Client: My target is a ribosomal-protein-alanine N-acetyltransferase from Vibrionaceae, and I have a 64-residue minibinder to start from.

Target sequence: MQINLRKATESDMDFLFELRDLTMRKYLEQVGMPTSRENYEARIRYQFDCAQIIEFSGKRIGLLKATYSPEENIWKLVQIQIHPDYQGRGIGERIIKNLLGVVKETNATVQLSVIKSNPAQQLYSKLGFIRADELEQEFIMICKP

Starting binder: DDDDDEEIRRLTRLAIKAVFFLVWLELNDDDDDEEEKRKKKAAKERRKEKIKYLRERVKRRRRR

The predicted pose of the binder on its target:
């Protein structure tokens, strides 16, 4: 299996709009979070310098966005989205597992937020994340690998 | 000071790139022969050193 990560660029914006709509709209609507085009753009552009396109055999299939806060020694998994046509193959799980393994040597905490209606919580729990906080529409989950 | 903060931000960007590189390498290590494994080991060590340097730099700043 050939999975590649490359830096996202402006030429990826149409793909990223479609990806967010396909992977997030249902869960956003279920908790009353915005789904306007303006909101999508703001979320996609947030920390865009830390955004990687996930490619499978040269085809764009997803987004990995992660950042690091060195003073707290915390990695934030800001976004991980896999196109529905490529879900169910363990790709997201493999990427997160490898991230956890890579940052383990510095004793870093990995943090994410997940919309309460999003079943991805089950995957994160399987990978060792636990709930650390609860917001109105989201859980904050952490893992110290 | 401001120069120290700028250096930490620069090192942080390098560390993020290093982590993405390390994740990519781990995703694609199936069926590697011994020469490829050796090359990957060296590349991994170079990236891990960048992460360690940032960690040491942050620790040094906390002591002042």
């Amino acid at each position: 299996m050939q999975i590649n990560l490359r830096k996202a660029t402006e030429s990826d914006m149409d793909f990223l709009f479609e990806l967010r709509d396909l992977t997030m709209r249902k869960y956003l609507e279920q908790v009353g979070m915005p789904t306007s085009r303006e909101n999508y753009e703001a979320r996609i552009r947030y920390q865009f310098d830390c955004a990687q396109i996930i490619e499978f055999s040269g085809k764009r299939i997803g987004l990995l966005k992660a950042t690091y806060s060195p003073e707290e020694n915390i990695w934030k998994l800001v976004q991980i989205q896999i196109h529905p046509d490529y879900q169910g193959r363990g790709i997201g799980e493999r990427i997160i597992k490898n991230l956890l393994g890579v940052v383990k040597e510095t004793n870093a905490t990995v943090q994410l937020s997940v919309i309460k209606s999003n079943p991805a919580q089950q995957l994160y729990s399987k990978l060792g994340f636990i709930r650390a906080d609860e917001l109105e529409q989201e859980f904050i989950m952490i893992c110290k690998p | 000071d401001d120069d120290d903060d700028e250096e930490i931000r620069r090192l942080t960007r390098l560390a993020i790139k290093a982590v993405f590189f390390l994740v990519w390498l781990e995703l694609n290590d199936d069926d590697d022969d011994e020469e490829e494994k050796r090359k990957k080991k060296a590349a991994k060590e170079r990236r891990k050193e960048k992460i360690k340097y940032l960690r040491e730099r942050v620790k040094r700043r906390r002591r002042r």

What is the site like?

Consultant: It spans the target's N-terminus, strands carrying L5, L64, A66, Y68 and W75, a helical stretch from R94 to T106, and P70 and E71. The binder's first helix lays mostly hydrophobic side chains across it, while the second reaches P70, E71 and E105. Every structure and binding effect we discuss is computed, not measured.

Client: The first trial changes the binder's D to K at position 5, R to H at 55, R to Y at 61 and R to N at 63. What happens?

Consultant: It ranks lower than the start. Binder R55 hydrogen-bonds to the target's Y68 and P70 backbone, whereas histidine only grazes the surface here. Position 61 loses its salt bridge to target E71. Those losses may explain it, since positions 5 and 63 make no lasting contact.

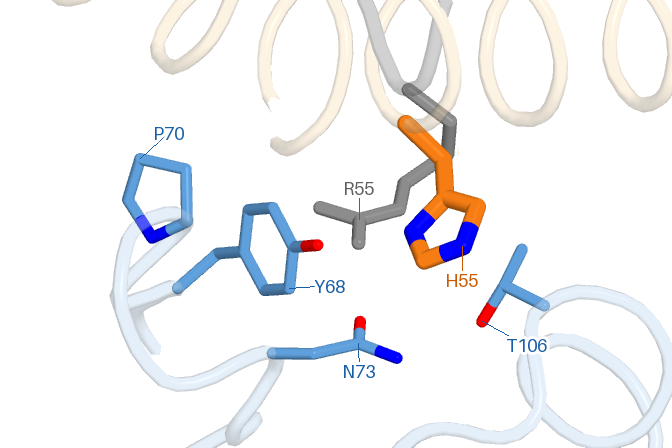
R to H at position 55 near target Y68, P70, N73 and T106, with the old side chain gray, the new one orange and target residues blue. These views use one predicted model apiece and draw its polar contacts as dashes; some don't hold up in repeat predictions, and the text doesn't count them.

Client: What about V to W at position 19, F to I at 20, V to I at 23 and E to D at 26?

Consultant: Predicted binding is far weaker, with no reliable placement of the binder. Its V19 normally rests against target W75 and V102, where tryptophan may be too large, but any of these mutations could contribute.

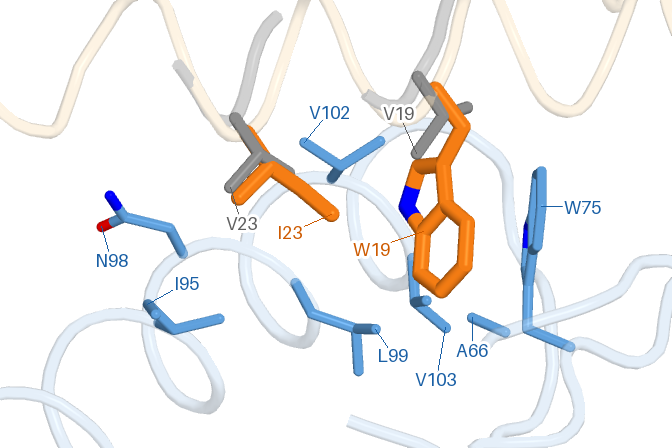
V to W at 19 and V to I at 23, near target W75, L99 and V102.

Client: And V to I at position 19, L to V at 27, R to E at 61 and R to Q at 62?

Consultant: This scores far below the start, and its docking is uncertain. Both arginines pair with target E71, which a glutamate could repel. Valine may also fall short of the target's R94 and I95, which binder L27 reaches.

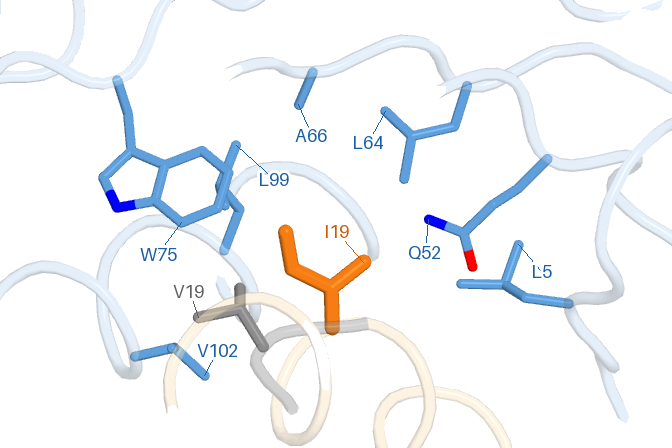
V to I at 19, near target W75, L99 and V102.

Client: Next is A to L at position 15, V to L at 23, R to H at 55 and R to Q at 62.

Consultant: The modelled interface improves, making this the best design so far, with all four mutations carried forward. Where alanine only brushes target W75, binder L15 packs against both Y68 and W75. Binder L23 keeps valine's partners, L5, N98 and L99, perhaps filling the space better.

Binder H55 now hydrogen-bonds to target Y68 and N73, unlike in the first trial, so its fit seems to depend on context. Binder Q62 trades the E71 salt bridge for packing on P70 and E71. Added hydrophobic burial plausibly helps, though no mutation is isolated.

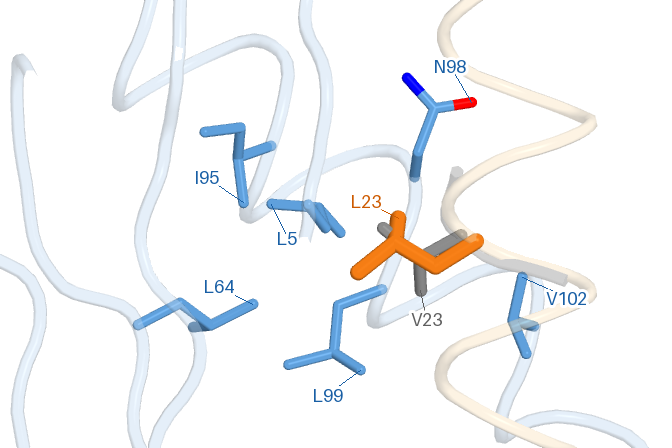
V to L at 23, among target L5, L64, I95, N98, L99 and V102.

Client: From there, L to F at position 22 and E to V at 26?

Consultant: Predicted binding is essentially unchanged, so neither is kept. Position 22 still touches target V102 and position 26 still touches N98, suggesting peripheral spots with some latitude.

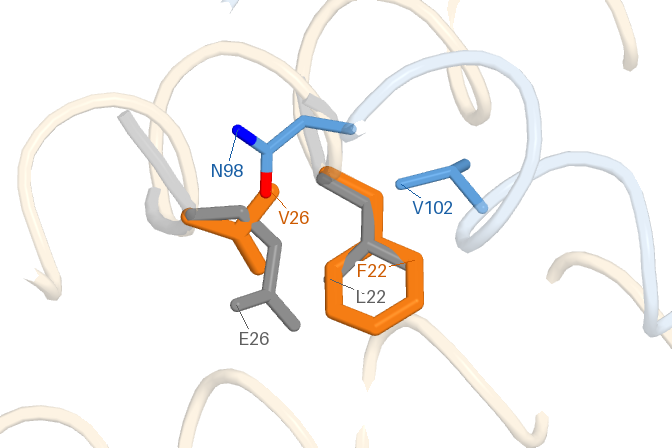
E to V at 26 and L to F at 22, beside target N98 and V102.

Client: How about L to V at position 23 and W to I at 24?

Consultant: That ranks far lower than the best design so far. Valine gains target V102 but loses L5. Isoleucine at 24 picks up L5, yet cannot make tryptophan's hydrogen bond to target N4. Either loss could matter.

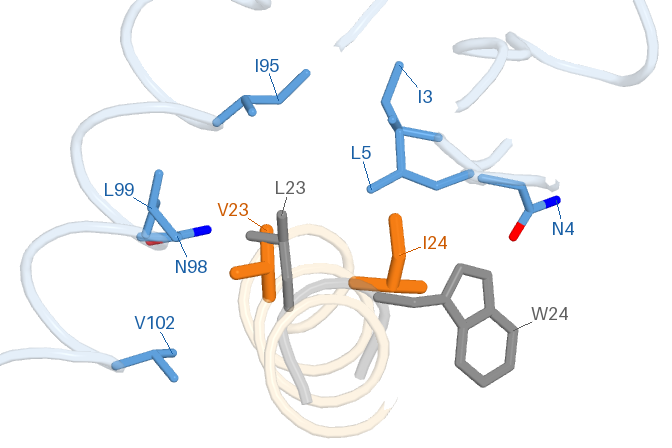
L to V at 23 and W to I at 24, near target N4, L5, N98 and L99.

Client: And I to R at position 8, L to F at 23, D to S at 30 and I to K at 51?

Consultant: The modelled interface deteriorates sharply, leaving no trustworthy arrangement. Positions 8, 30 and 51 have only glancing contacts beforehand, so suspicion falls on a bulky ring against target L5, N98 and L99. The added positive charges could also contribute.

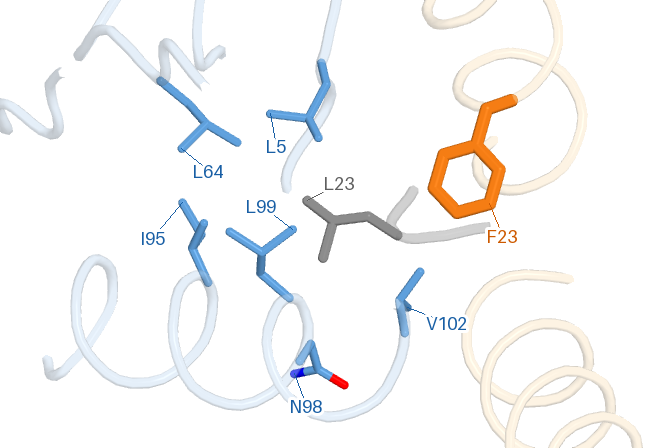
L to F at 23, overlaid on the earlier design's pose, near target L5, N98 and L99.

Client: What do L to F at position 15 and E to D at 26 do?

Consultant: They are expected to reduce affinity. Phenylalanine keeps target Y68 and W75 and adds T106, but binder T12 loses Y68, perhaps nudged aside by the ring. The shorter aspartate hardly reaches target N98.

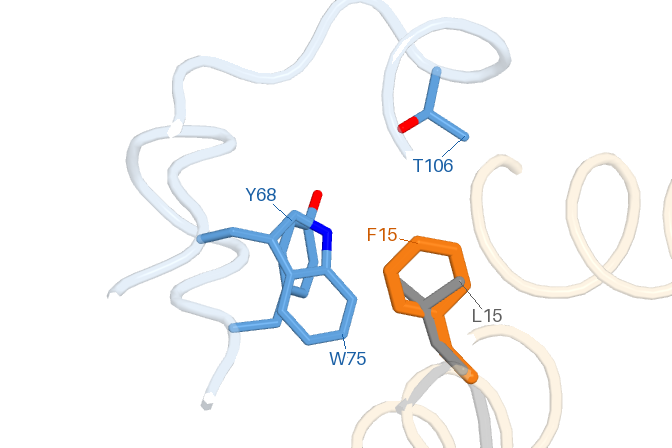
L to F at 15, beside target Y68, W75 and T106.

Client: Then I to N at position 16, F to D at 20, L to S at 23 and V to M at 58?

Consultant: Predicted binding is much weaker, and no convincing complex forms. Binder I16, F20 and L23 cover target W75, L64 and L99, respectively. Polar replacements probably give up that hydrophobic burial and are costly to strip of water.

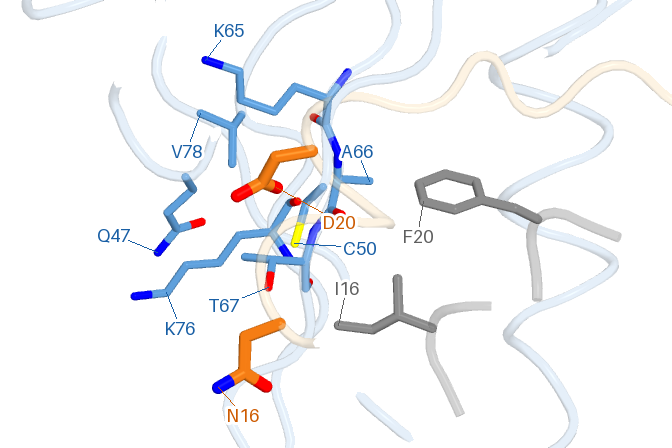
I to N at 16 and F to D at 20, overlaid on the earlier design's pose, near target C50, A66 and T67.

Client: What of F to V at position 20, L to H at 23, E to F at 26 and V to L at 58?

Consultant: It scores far below the best design so far. Valine at 20 keeps target Q52 but loses L64 and A66. Histidine hydrogen-bonds to the target backbone at I95 and L99 but loses L5, and binder H55 loses its bond to Y68. The new polar contacts apparently cannot offset these losses.

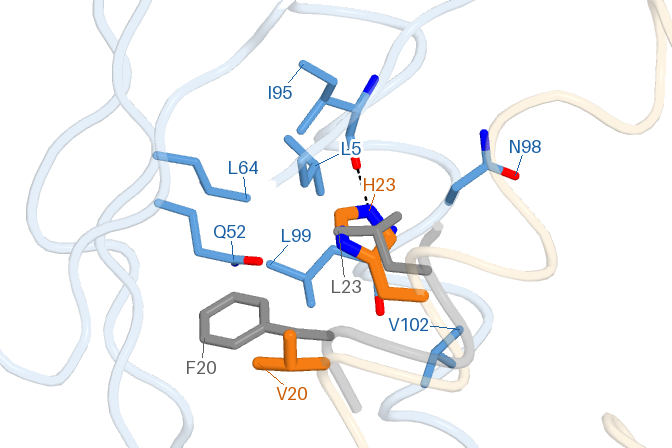
L to H at 23 and F to V at 20, near target L5, Q52, L64, I95 and L99.

Client: And L to I at position 23 with I to Y at 51?

Consultant: This ranks much lower, which the contacts don't readily explain. Isoleucine keeps leucine's partners, and tyrosine gains packing on target V102, V103 and T106, plus a hydrogen bond to T106. Binder L27 does shift from target N98 toward I3, hinting at a changed fit.

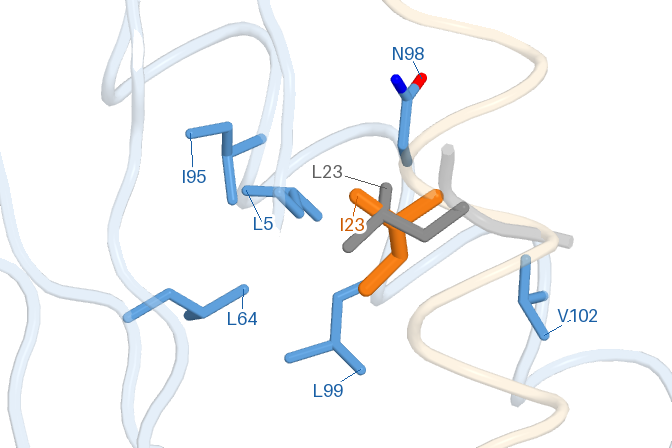
L to I at 23, near target L5, N98 and L99.

Client: Next, E to P at position 26, L to E at 27, H to F at 55 and V to E at 58.

Consultant: These are expected to reduce affinity greatly, and the binder finds no dependable position. Proline can break the helix, and phenylalanine cannot make histidine's hydrogen bonds to target Y68 and N73. The glutamates put charge where hydrophobic residues meet target I95 and P70.

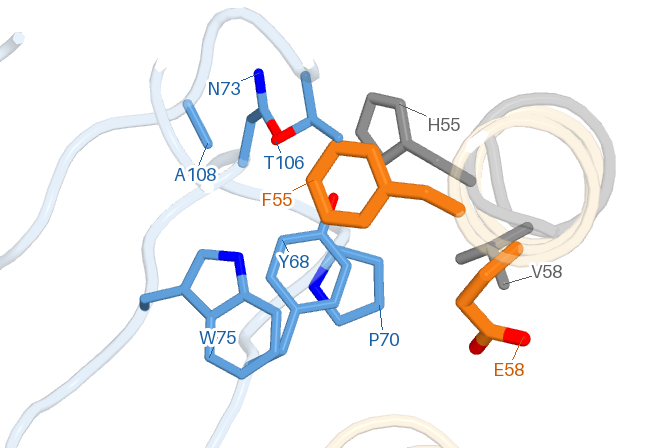
H to F at 55 and V to E at 58, near target Y68, P70 and N73.

Client: How do L to F at position 15, F to T at 20, E to Q at 26 and K to Y at 48 fare?

Consultant: Predicted binding is weaker. Threonine leaves target L64 and A66 uncovered, and with phenylalanine at 15, binder T12 again loses Y68. Tyrosine at 48 packs on target E105 and binder D31 gains M1, which may cushion the drop.

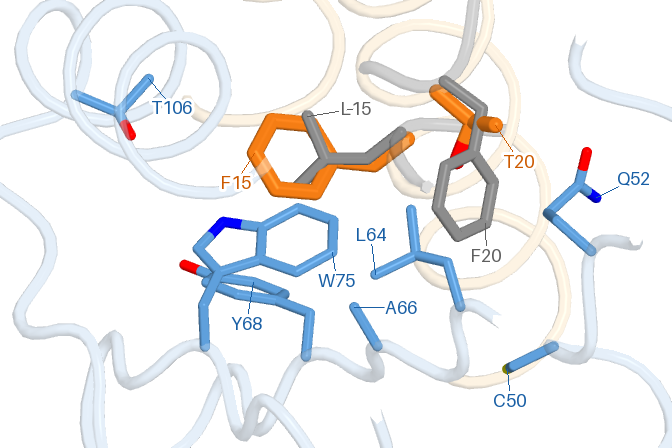
F to T at 20 and L to F at 15, near target L64, A66, Y68 and W75.

Client: What about V to F at position 19, L to F at 22, N to Y at 28 and V to F at 58?

Consultant: It ranks far lower, without a credible binding mode. Phenylalanine at 22 is tolerated in an earlier trial, so likelier causes are crowding at 19, against target W75, V102 and V103, or losing binder N28's hydrogen bond to the target's I3 backbone.

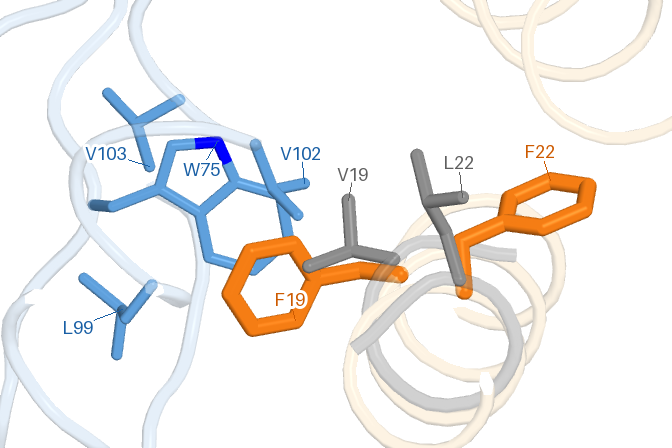
V to F at 19 and L to F at 22, near target W75, L99, V102 and V103.

Client: And V to K at position 19, F to N at 20, K to Y at 48 and H to Q at 55?

Consultant: The modelled interface deteriorates badly. Lysine brings charge beside target W75 and L99 while losing V102 and V103. Asparagine loses L64 and A66, and glutamine keeps the hydrogen bond to N73 but not Y68. Tyrosine's extra packing around target E105 seemingly cannot compensate.

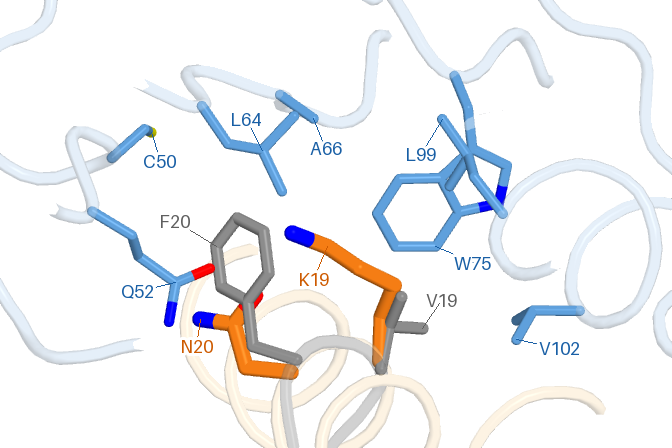
V to K at 19 and F to N at 20, near target L64, A66, W75 and V102.

Client: What comes of L to F at position 23 and K to M at 59?

Consultant: It scores far below the best design so far. Phenylalanine adds target L64, I95 and V102, and methionine packs on P70 and N73. However, binder F20 loses L64 and A66, and binder T12 loses Y68. The ring may gain its contacts by displacing a neighbour.

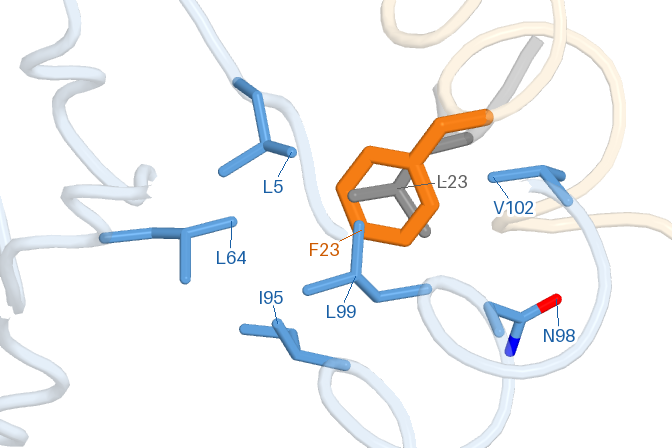
L to F at 23, among target L5, L64, I95, N98, L99 and V102.

Client: And D to K at position 5 with L to I at 27?

Consultant: The pair is expected to enhance affinity, and both carry forward into the new best design so far. Isoleucine swaps target L5 for I3, keeps R94, I95 and N98, and hydrogen-bonds through its backbone to R94. Binder I16 and F20 also gain target C50. Position 5 still makes no lasting contact, so position 27 is the likelier contributor, though a charge effect remains possible.

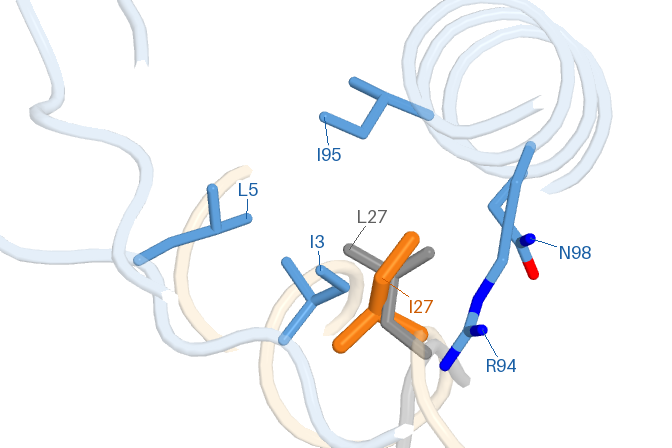
L to I at 27, near target I3, L5, R94, I95 and N98.

Client: Then L to R at position 15, F to L at 20, D to L at 31 and I to L at 51?

Consultant: Predicted binding is far weaker, with no well-defined complex. Leucine cannot reproduce binder D31's salt bridge to target R94 or a side-chain hydrogen bond to the M1 backbone. Arginine beside target Y68 and W75, and the missing ring at 20, may also disturb the packing.

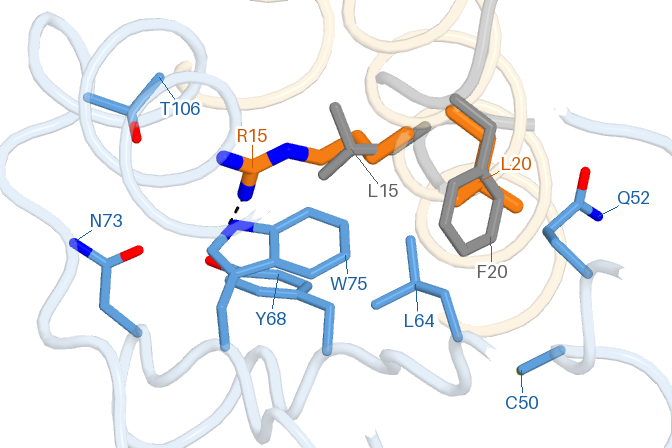
F to L at 20 and L to R at 15, near target C50, L64, Y68 and W75.

Client: And L to E at position 15, E to R at 26, H to P at 55 and K to V at 59?

Consultant: This ranks much lower, and the binder's placement is unreliable. Glutamate is probably a poor partner for target Y68 and W75. Proline may distort the second helix and cannot make histidine's hydrogen bonds, while binder K59's bond to the target's P70 backbone is also at risk.

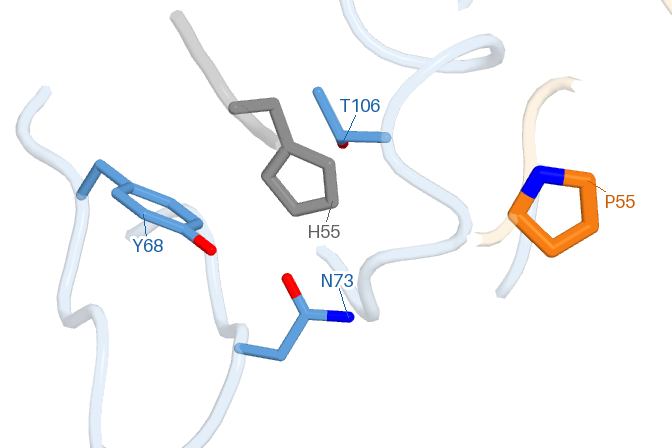
H to P at 55, overlaid on the earlier design's pose, near target Y68, N73 and T106.

Client: Which design is best overall?

Consultant: The one combining D to K at position 5, A to L at 15, V to L at 23, L to I at 27, R to H at 55 and R to Q at 62. It ranks far higher than the start, and its interface is predicted with confidence.

Final binder: DDDDKEEIRRLTRLLIKAVFFLLWLEINDDDDDEEEKRKKKAAKERRKEKIKYLHERVKRRQRR

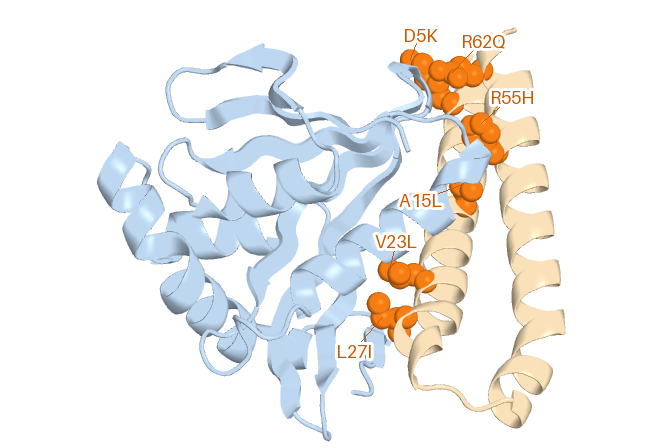
The final complex, with the target pale blue, the binder pale orange and side chains that differ from the start as orange spheres.

Client: So what does this target want from a binder?

Consultant: The predictions favor a closely fitted hydrophobic face on the first helix. That means binder L15 and I16 against target Y68 and W75, a small V19 against W75, V102 and V103, and an aromatic F20 over C50, Q52, L64 and A66. Binder L23 suits target L5, N98 and L99, while I27 suits I3, R94 and I95.

Around that face, they favor polar anchors: binder W24 bonding to target N4, N28 and D31 to the N-terminus and R94, and H55 to Y68 and N73. Positions 22 and 26 appear more forgiving.

They disfavor charged or polar residues on the hydrophobic face, large rings at 15, 19 or 23, smaller residues at 20, and helix prolines. Every variant replacing binder L23 ranks far lower, even when it gains contacts. Since mutations always come in groups, each single-position preference remains an inference.